Designing a minibinder against a redoxin domain-containing protein from Ekhidna sp.

The site on this Ekhidna redoxin domain-containing protein posed a mixed chemical problem. An exposed phenylalanine and several methionines sat among lysines and loops with open backbone groups. A binder covering such a surface has to bury greasy side chains while finding partners for the polar groups it takes out of water. All structures and outcomes here were computed, not measured.

Target sequence: MKPFILTFINTILFSFTVSAQGSFPYSATLTDIQGNEINSNTFTNQGKPLIIDFWGAFCKPCIVKYHSMAEVYKQWQKDTRVKIIIISIDHEKMQSKSKEMIEKYDWPFEAYFDPNQELLEQLSSTSSVPQTFIYDGDFNLIKKKKGARIIPKDPSVDQSKIMEIMHESGSLESLTCDLTEYREAVKLAAKEE

Starting binder, 63 residues: MKNVERLLKILEKHPKLKDAYEFVKKNAKFIESHGYTEQEIDEIAEYILEGPKPFLEAYFQPP

In silico complex, binder last:
């Protein structure tokens, strides 16, 4: 009788100390856009979905994807409370270009640098960009996606012209990213609360 | 002139970058698909000259 009561109390106390205030379970030293060091293990969205997205200044598909995501981000936040964190893998010499792009395009995402790929190497066996990781509020991985599906904004334009558009104009304004996979994963991540 | 050819001409001047030259040549079609301008190629070349492997793996390796 007495041993069972003590075991029950200890089990309850152990369960109580397993806090829902978990942090992102990967430790890497990152730099914010002001140059301050932060550790990725401080990443949190207070139990709501989290996107960790890797990019770089010379990644044209990344830029198109972020233009597309920026257009829908307010709605995604209302529907799911998702947070998007973008992480540049650019070396220190290139970071001023990445910062300039974030400001120029007015992307609304929280932004950091991982110039040594310390975080990316923990999440992926490959170092190429784009890579997207979508987590639920308990940091379970819901979706991992390499690359981005770029399509013409005008549906009458043949997909075979995408490379020509990127090459000749240097402009990405006629292109968009198919966000279906990301949207569905974020919705699923919100249900896993 | 194709933008990859511009990059290859820059790299071939540096014998220590033979592996980077061959990597760019092998992946030329994928690199052309990014639609880099001549100015972007010149910037890329400067980064590759300083340390080629991280740049090539991040940007020039097909998924």
């Amino acid at each position: 009788m007495k041993p069972f009561i003590l075991t029950f109390i200890n089990t309850i106390l152990f369960s109580f100390t397993v806090s829902a205030q978990g942090s992102f379970p990967y430790s890497a030293t990152l730099t914010d856009i002001q140059g301050n060091e932060i550790n990725s293990n401080t990443f949190t969205n207070q139990g709501k979905p989290l996107i960790i997205d890797f990019w770089g200044a010379f990644c044209k598909p990344c830029i198109v994807k972020y233009h597309s995501m920026a257009e829908v981000y307010k709605q995604w936040q209302k529907d799911t409370r998702v947070k998007i964190i973008i992480i540049s893998i650019d070396h220190e010499k290139m970071q001023s270009k990445s910062k300039e792009m974030i400001e120029k395009y007015d992307w609304p995402f929280e932004a950091y640098f991982d110039p040594n790929q310390e975080l990316l190497e923990q999440l992926s066996s490959t170092s190429s960009v784009p890579q997207t990781f979508i987590y639920d509020g308990d940091f379970n991985l819901i979706k991992k996606k390499k690359g981005a599906r770029i399509i013409p904004k005008d549906p009458s334009v043949d997909q075979s012209k995408i490379m020509e558009i990127m090459h000749e104009s240097g402009s990405l304004e006629s292109l968009t990213c198919d966000l279906t996979e990301y949207r569905e994963a974020v919705k699923l991540a919100a249900k896993e609360e | 002139m194709k933008n990859v050819e511009r990059l290859l001409k820059i790299l071939e001047k540096h014998p220590k970058l033979k592996d980077a030259y061959e990597f760019v040549k092998k992946n030329a079609k994928f690199i052309e698909s990014h639609g880099y301008t001549e100015q972007e190629i010149d910037e890329i070349a400067e980064y590759i000259l300083e340390g080629p492997k991280p740049f090539l793996e991040a940007y020039f390796q097909p998924p």

In the starting model, binder residues Y36, E43, I44, Y47, F55 and Y59 surrounded target F58. The binder's third helix made salt bridges from E40, E43 and E50 to target K60, K97 and K93, respectively. Further along, binder Y59 hydrogen-bonded to target D90, and the backbone of binder A58 paired with that of target V129. Every mutation below was in the binder, and each design was compared with the parent sequence, meaning the best one up to that point.

1. N3T+Y36R+E43F+Q61V brought a large predicted loss in complex formation. The binder could no longer be placed reliably on the target. Binder N3 and Q61 had only grazed target H167 and S128, whereas loop residue Y36 had lain against target F58 and K60, and E43 had paired with target K97. An arginine beside a lysine and the removal of a salt bridge were both plausible causes, but they could not be separated.

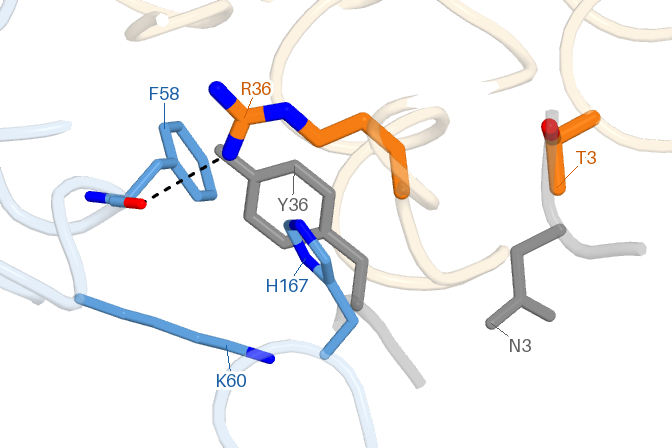
Y36R and N3T near target F58, K60 and H167, with old side chains in gray, new ones in orange and target residues in blue. Dashes in these pictures mark polar contacts in a single prediction; the description keeps to bonds found in a majority of the models.

2. Predicted affinity for the H34Q variant went up. In helix 2, the histidine had made glancing contact with target F58, K60 and M166, and the glutamine sat just as lightly by K60, P61 and M166. The clearer change was next door, where binder G35 and Y36 gained backbone hydrogen bonds to target K60 and H167. The more flexible side chain may have let that loop settle. This became the parent sequence.

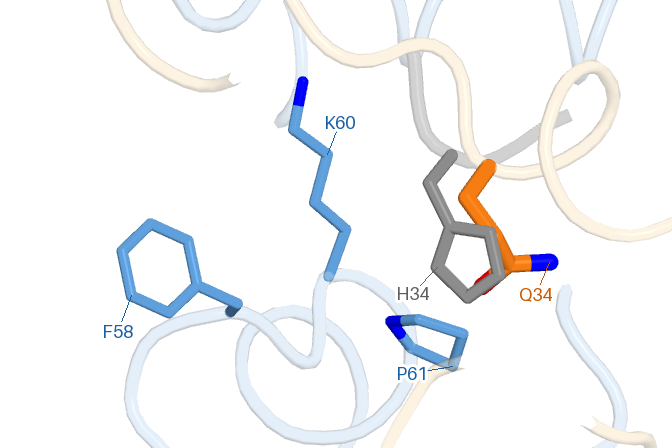
H34Q beside target F58, K60 and P61.

3. Upon Q34D+G35W+Y36L+F55I, the complex was predicted to form far less readily, and no dependable binding arrangement emerged. Three mutations fell in the stretch that had hydrogen-bonded to target F58, K60 and H167, while the fourth took an aromatic ring away from target F58 and M94. Tryptophan cannot easily adopt every backbone shape open to glycine, and leucine lacks tyrosine's hydroxyl, so there were several possible explanations.

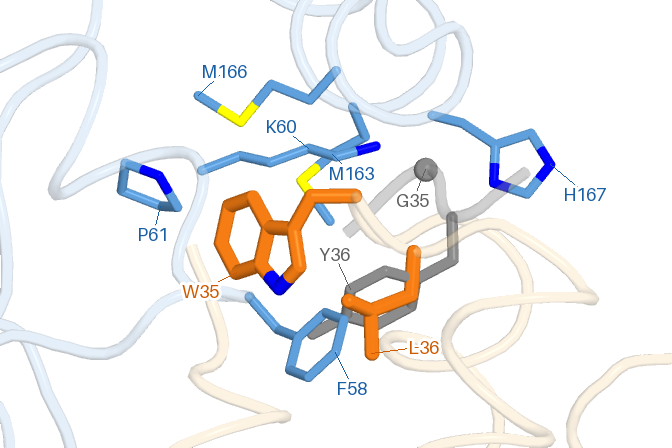
G35W and Y36L with target F58, K60, P61, M163, M166 and H167.

4. For F55H, the predicted consequence was a loss in binding. This loop phenylalanine had rested against target F58 and M94. Histidine instead lay against target H91 and hydrogen-bonded to the backbone of P115, while binder E50 exchanged its salt bridge to target K93 for a backbone hydrogen bond. In this sequence background, the new contacts apparently did not repay what was given up.

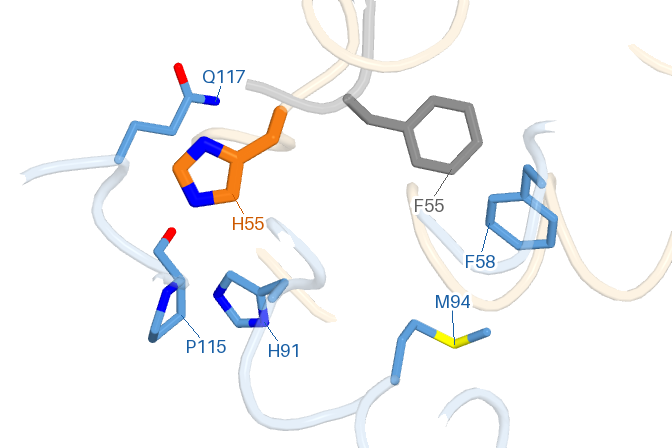
F55H among target F58, H91, M94, P115 and Q117.

5. Predicted affinity rose with G51V. The loop glycine had made no lasting contact, but valine reached target H91, and the binder's terminal P63 gained contacts with target V129 and P130. A small branched side chain probably covered surface that glycine had left bare, although the gain at the tail may also have contributed. G51V joined H34Q in the parent sequence.

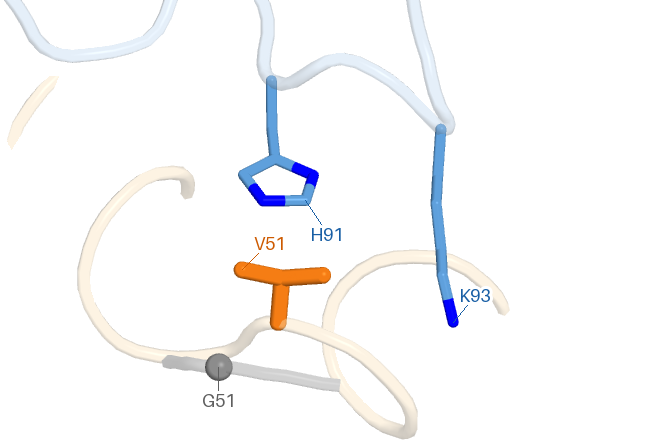
G51V next to target H91 and K93.

6. With Y36F+E40D+E43K+A58V, the modelled complex formed much less readily. Binder F36 still touched target F58 but had no hydroxyl to bond to its backbone. D40 preserved the salt bridge to target K60, whereas K43 lost the one to target K97. V58 stayed against target I89 but lost the backbone pairing with V129, and binder Y59, P62 and P63 also shed contacts with that target loop. Several polar links thus went at once, and none could be blamed alone.

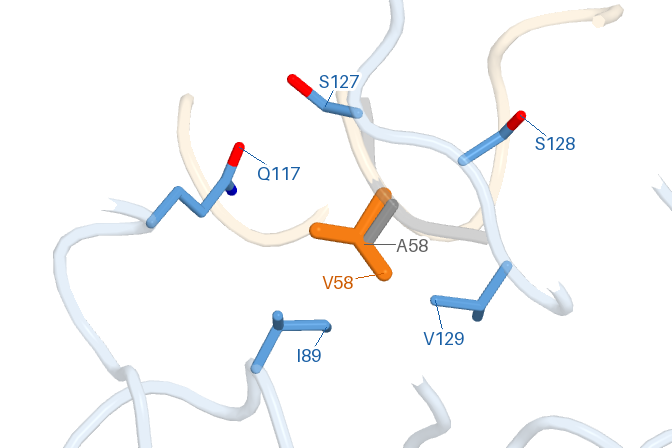
A58V with target I89, Q117, S127, S128 and V129.

7. V51P led to a large loss in predicted complex formation. Proline did not maintain valine's contact with target H91, and binder P63 came away from target V129 and P130. New contacts from binder Y47 to target K93 and from Y59 to target I89 did not compensate. This supported the value of reaching H91, and proline's restricted backbone may also have distorted the loop.

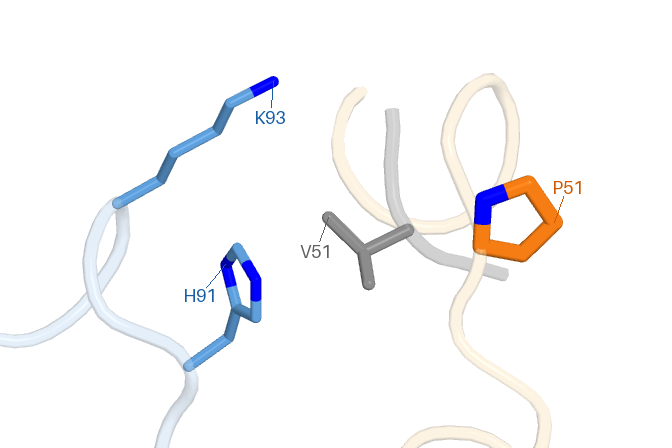
V51P next to target H91 and K93.

8. Predicted affinity for the F30Y variant stayed about the same. This helix 2 phenylalanine had no persistent contact with the target, and tyrosine merely brushed target V129, while binder P63 lost its contact with target P130. The added hydroxyl seemed to find little to do at the edge of the site, and the parent sequence kept F30.

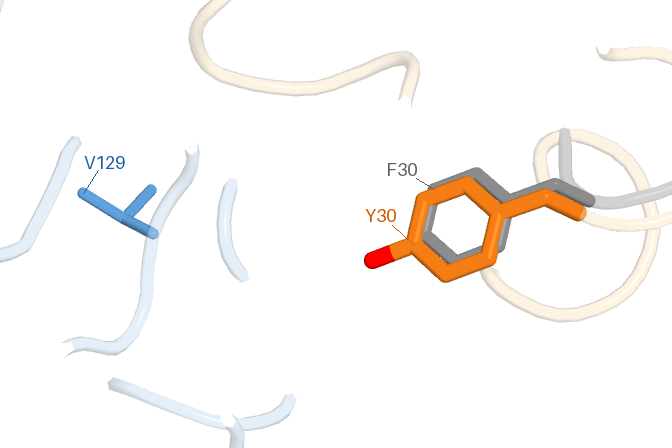
F30Y near target V129.

9. Upon E32S+I44V+Y59A+P63E, the complex was expected to form far less readily, and the model gave no trustworthy placement. Binder E32 had been peripheral, but I44 had touched target F58, and P63 had lain across target V129, P130, K146 and G147. Y59 had fitted against target G56, F58, C59 and V129 while bonding to D90. Cutting that tyrosine back to alanine looked costly, though this design did not isolate it.

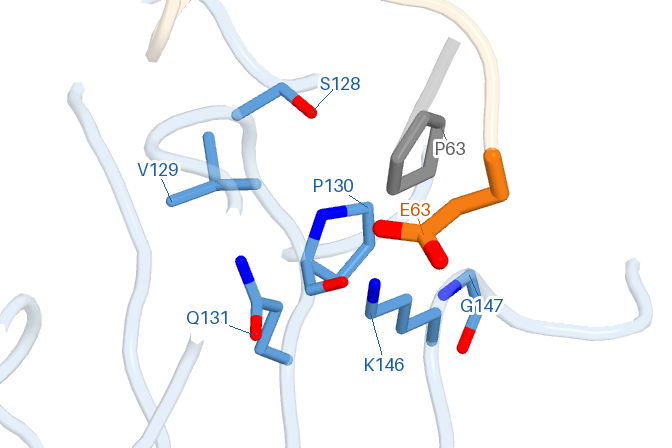
P63E laid onto the parent's pose, with target S128, V129, P130, Q131, K146 and G147.

10. H14Y+E32D+E46K+F55H produced a predicted gain in complex formation. Binder positions 14 and 46 had no steady target contact before or after, and D32 only skimmed target M163 and H167. H55 left target F58 and M94 to sit against H91 and P115, bonding to the backbones of both I89 and P115. Binder Y36, Y47 and V51 gained contacts with target K60, H91 and K93, respectively, while the links from Y36 to target H167, E43 to target F58 and E50 to target K93 disappeared. F55H alone had been unfavorable in design 4, so its effect may have depended on V51 or the accompanying mutations, or those mutations may have supplied the gain. All four entered the parent sequence.

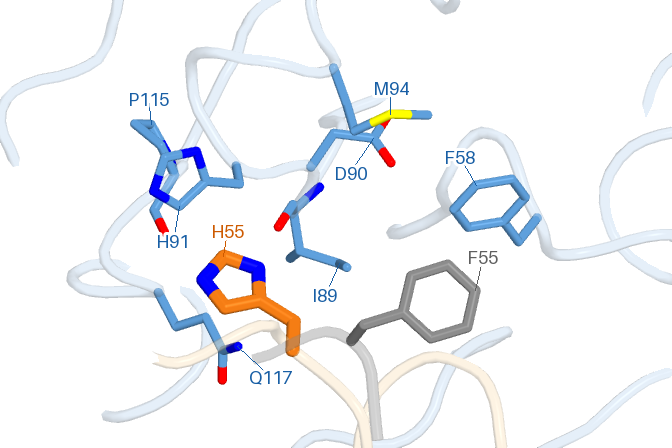
F55H with target F58, I89, D90, H91, M94, P115 and Q117.

11. Predicted affinity fell sharply with E40T. The helix 3 glutamate had formed a salt bridge with target K60, and the short, neutral threonine leaned against target F58 instead. A little extra nonpolar contact appeared to be a poor exchange for the charge pair.

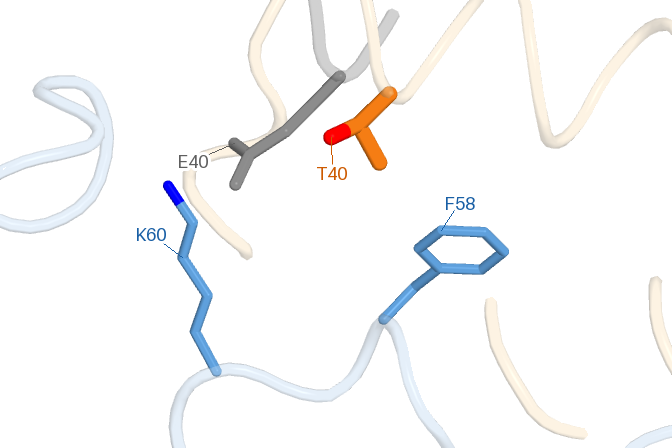
E40T beside target F58 and K60.

12. With E40D, the modelled complex formed about as readily as before. Aspartate kept the salt bridge to target K60 despite being one methylene shorter, although binder G35 lost its backbone hydrogen bond to that lysine. Set beside the threonine result, this suggested that charge mattered more than exact reach. The parent sequence retained E40.

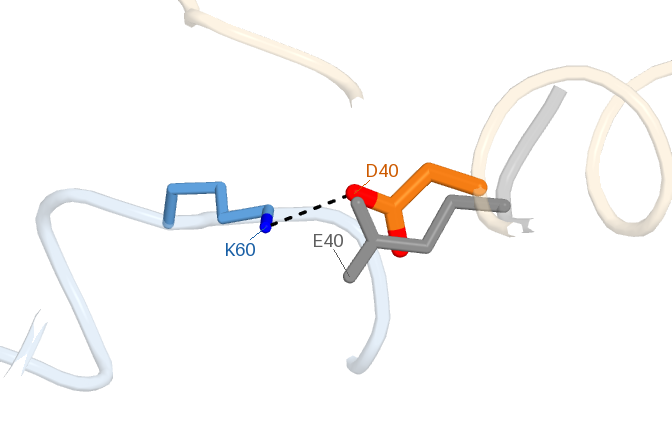
E40D beside target K60.

13. The computed consequence of E40R was a large loss in binding, with no reliable docked arrangement. Arginine put a positive charge where glutamate had paired with target K60, so repulsion was a likely cause. Taken together, the neutral, acidic and basic replacements pointed to a need for a carboxylate at binder position 40.

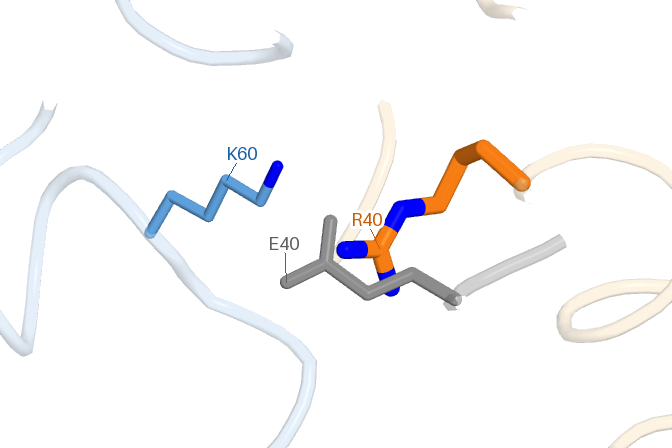
E40R beside target K60.

14. Predicted affinity for the Q34Y+V51I+E57I+Q61S variant dropped steeply. Binder Y34 settled against target P61, while I51 met target M94 in place of H91 and K93. In the binder's tail, positions 57, 61 and 62 all lost backbone hydrogen bonds to target S128, showing that side-chain mutations can disturb main-chain contacts. Either the loosened tail or the shift at position 51 could have been responsible.

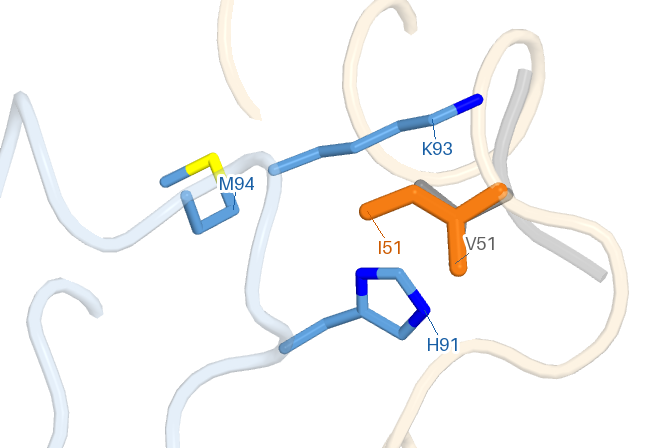
V51I among target H91, K93 and M94.

15. Upon Y36Q, the complex was predicted to form less readily. Glutamine preserved the hydrogen bond to the backbone of target F58 but lost tyrosine's contact with K60. Binder Q34, E40 and Y59 picked up contacts, while P63 lost one with target G147. The hydrogen bond alone therefore seemed insufficient, perhaps because the ring also covered the hydrocarbon part of the lysine side chain.

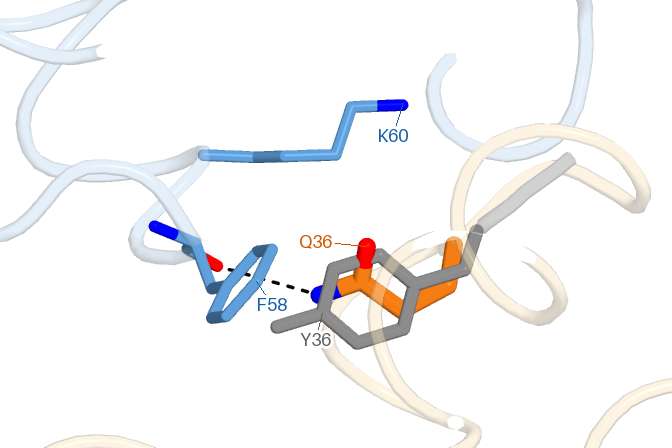
Y36Q with target F58 and K60.

16. Y47K meant a large predicted loss in complex formation, and the binder found no convincing position on the target. From helix 3, the tyrosine had spanned target F58, H91 and M94. Lysine offered no comparable flat surface and brought positive charge close to target K93, either of which could have hurt.

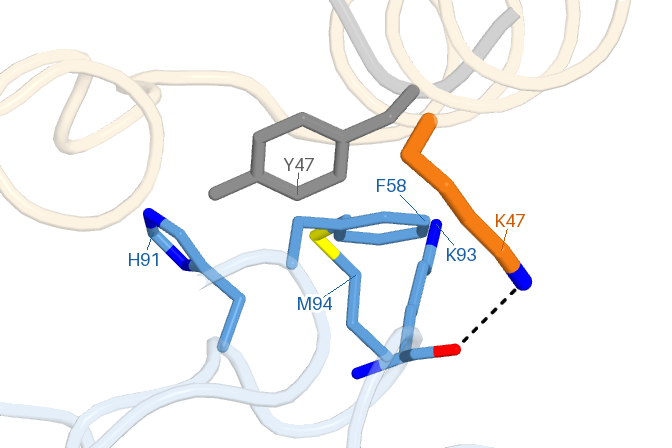
Y47K among target F58, H91, K93 and M94.

17. Predicted affinity was essentially unchanged by H55Q. Glutamine kept the hydrogen bonds to the backbones of target I89 and P115, added one to that of H91, and lay along I89, D90 and H91. Binder Y47, meanwhile, lost contact with target H91. In this background, either neutral polar side chain seemed able to satisfy the exposed backbone, and the extra bond brought no net benefit. H55 remained in the parent sequence.

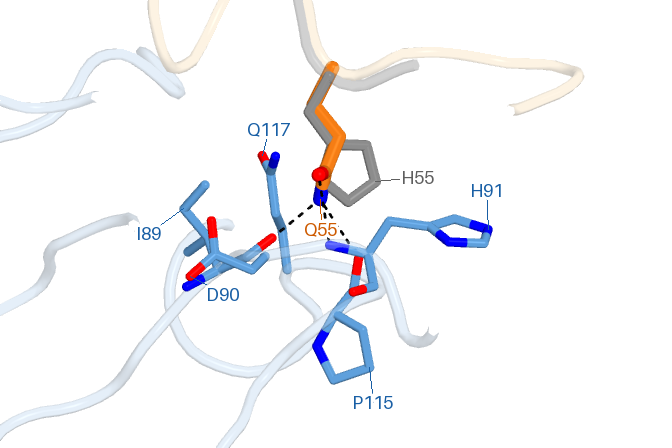
H55Q with target I89, D90, H91, P115 and Q117.

18. With Y59T, the modelled complex formed less readily. The loop tyrosine had filled the space by target G56, F58 and I89 and hydrogen-bonded to D90. Threonine retained only the F58 contact, and a renewed contact from binder E43 to target F58 did not make up the difference. Threonine also carries a hydroxyl, but was presumably too short to fill the space or reach the aspartate.

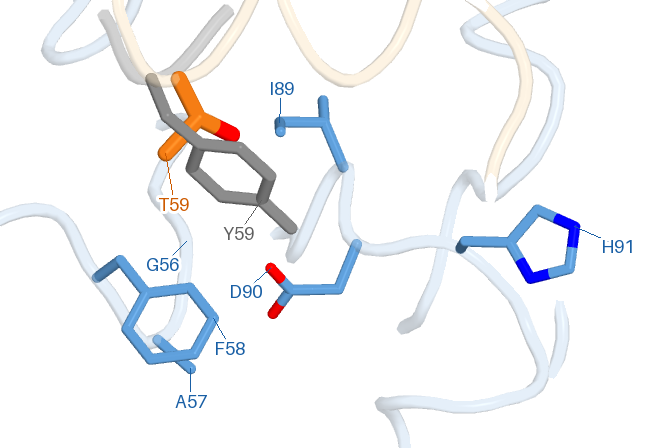
Y59T with target G56, A57, F58, I89, D90 and H91.

The best sequence overall was design 10, carrying H14Y+E32D+H34Q+E46K+G51V+F55H relative to the start. Its predicted binding was far better than that of the starting binder, and its interface was modelled with confidence.

Final sequence: MKNVERLLKILEKYPKLKDAYEFVKKNAKFIDSQGYTEQEIDEIAKYILEVPKPHLEAYFQPP

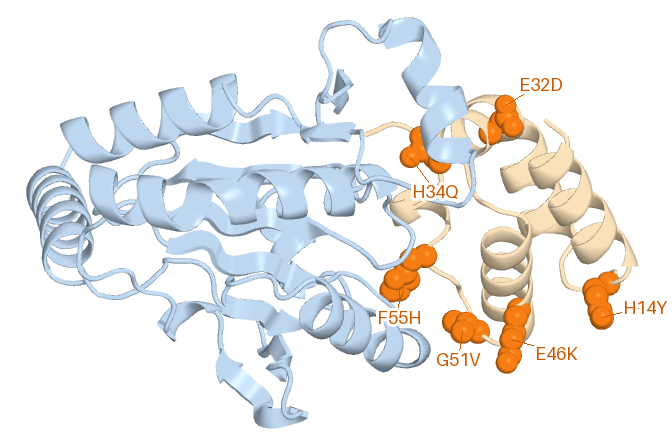
The whole final complex, with the target in pale blue, the binder in pale orange and side chains that differ from the start as orange spheres.

The predictions favored a binder that enclosed target F58 with Y36, I44, Y47, Y59 and F60. Each of the three tyrosines did better than the nonaromatic residue tried alone in its place, and those at 36 and 59 combined ring contact with a hydrogen bond. Binder position 40 needed an acid facing target K60, with glutamate and aspartate about equal. E43 paired with target K97, though its contribution was never isolated.

Around that core, the models preferred glutamine over histidine at binder position 34 and valine at 51, against target H91. Histidine or glutamine at 55 could bond to the target backbone in the final background, although histidine had lost to phenylalanine in an earlier one. The favored designs also kept the binder's tail hydrogen-bonded along target S128 and V129. The changes to avoid, by these predictions, were removing or reversing the charge at 40, putting proline at 51, and trading the interface tyrosines for nonaromatic polar or charged side chains.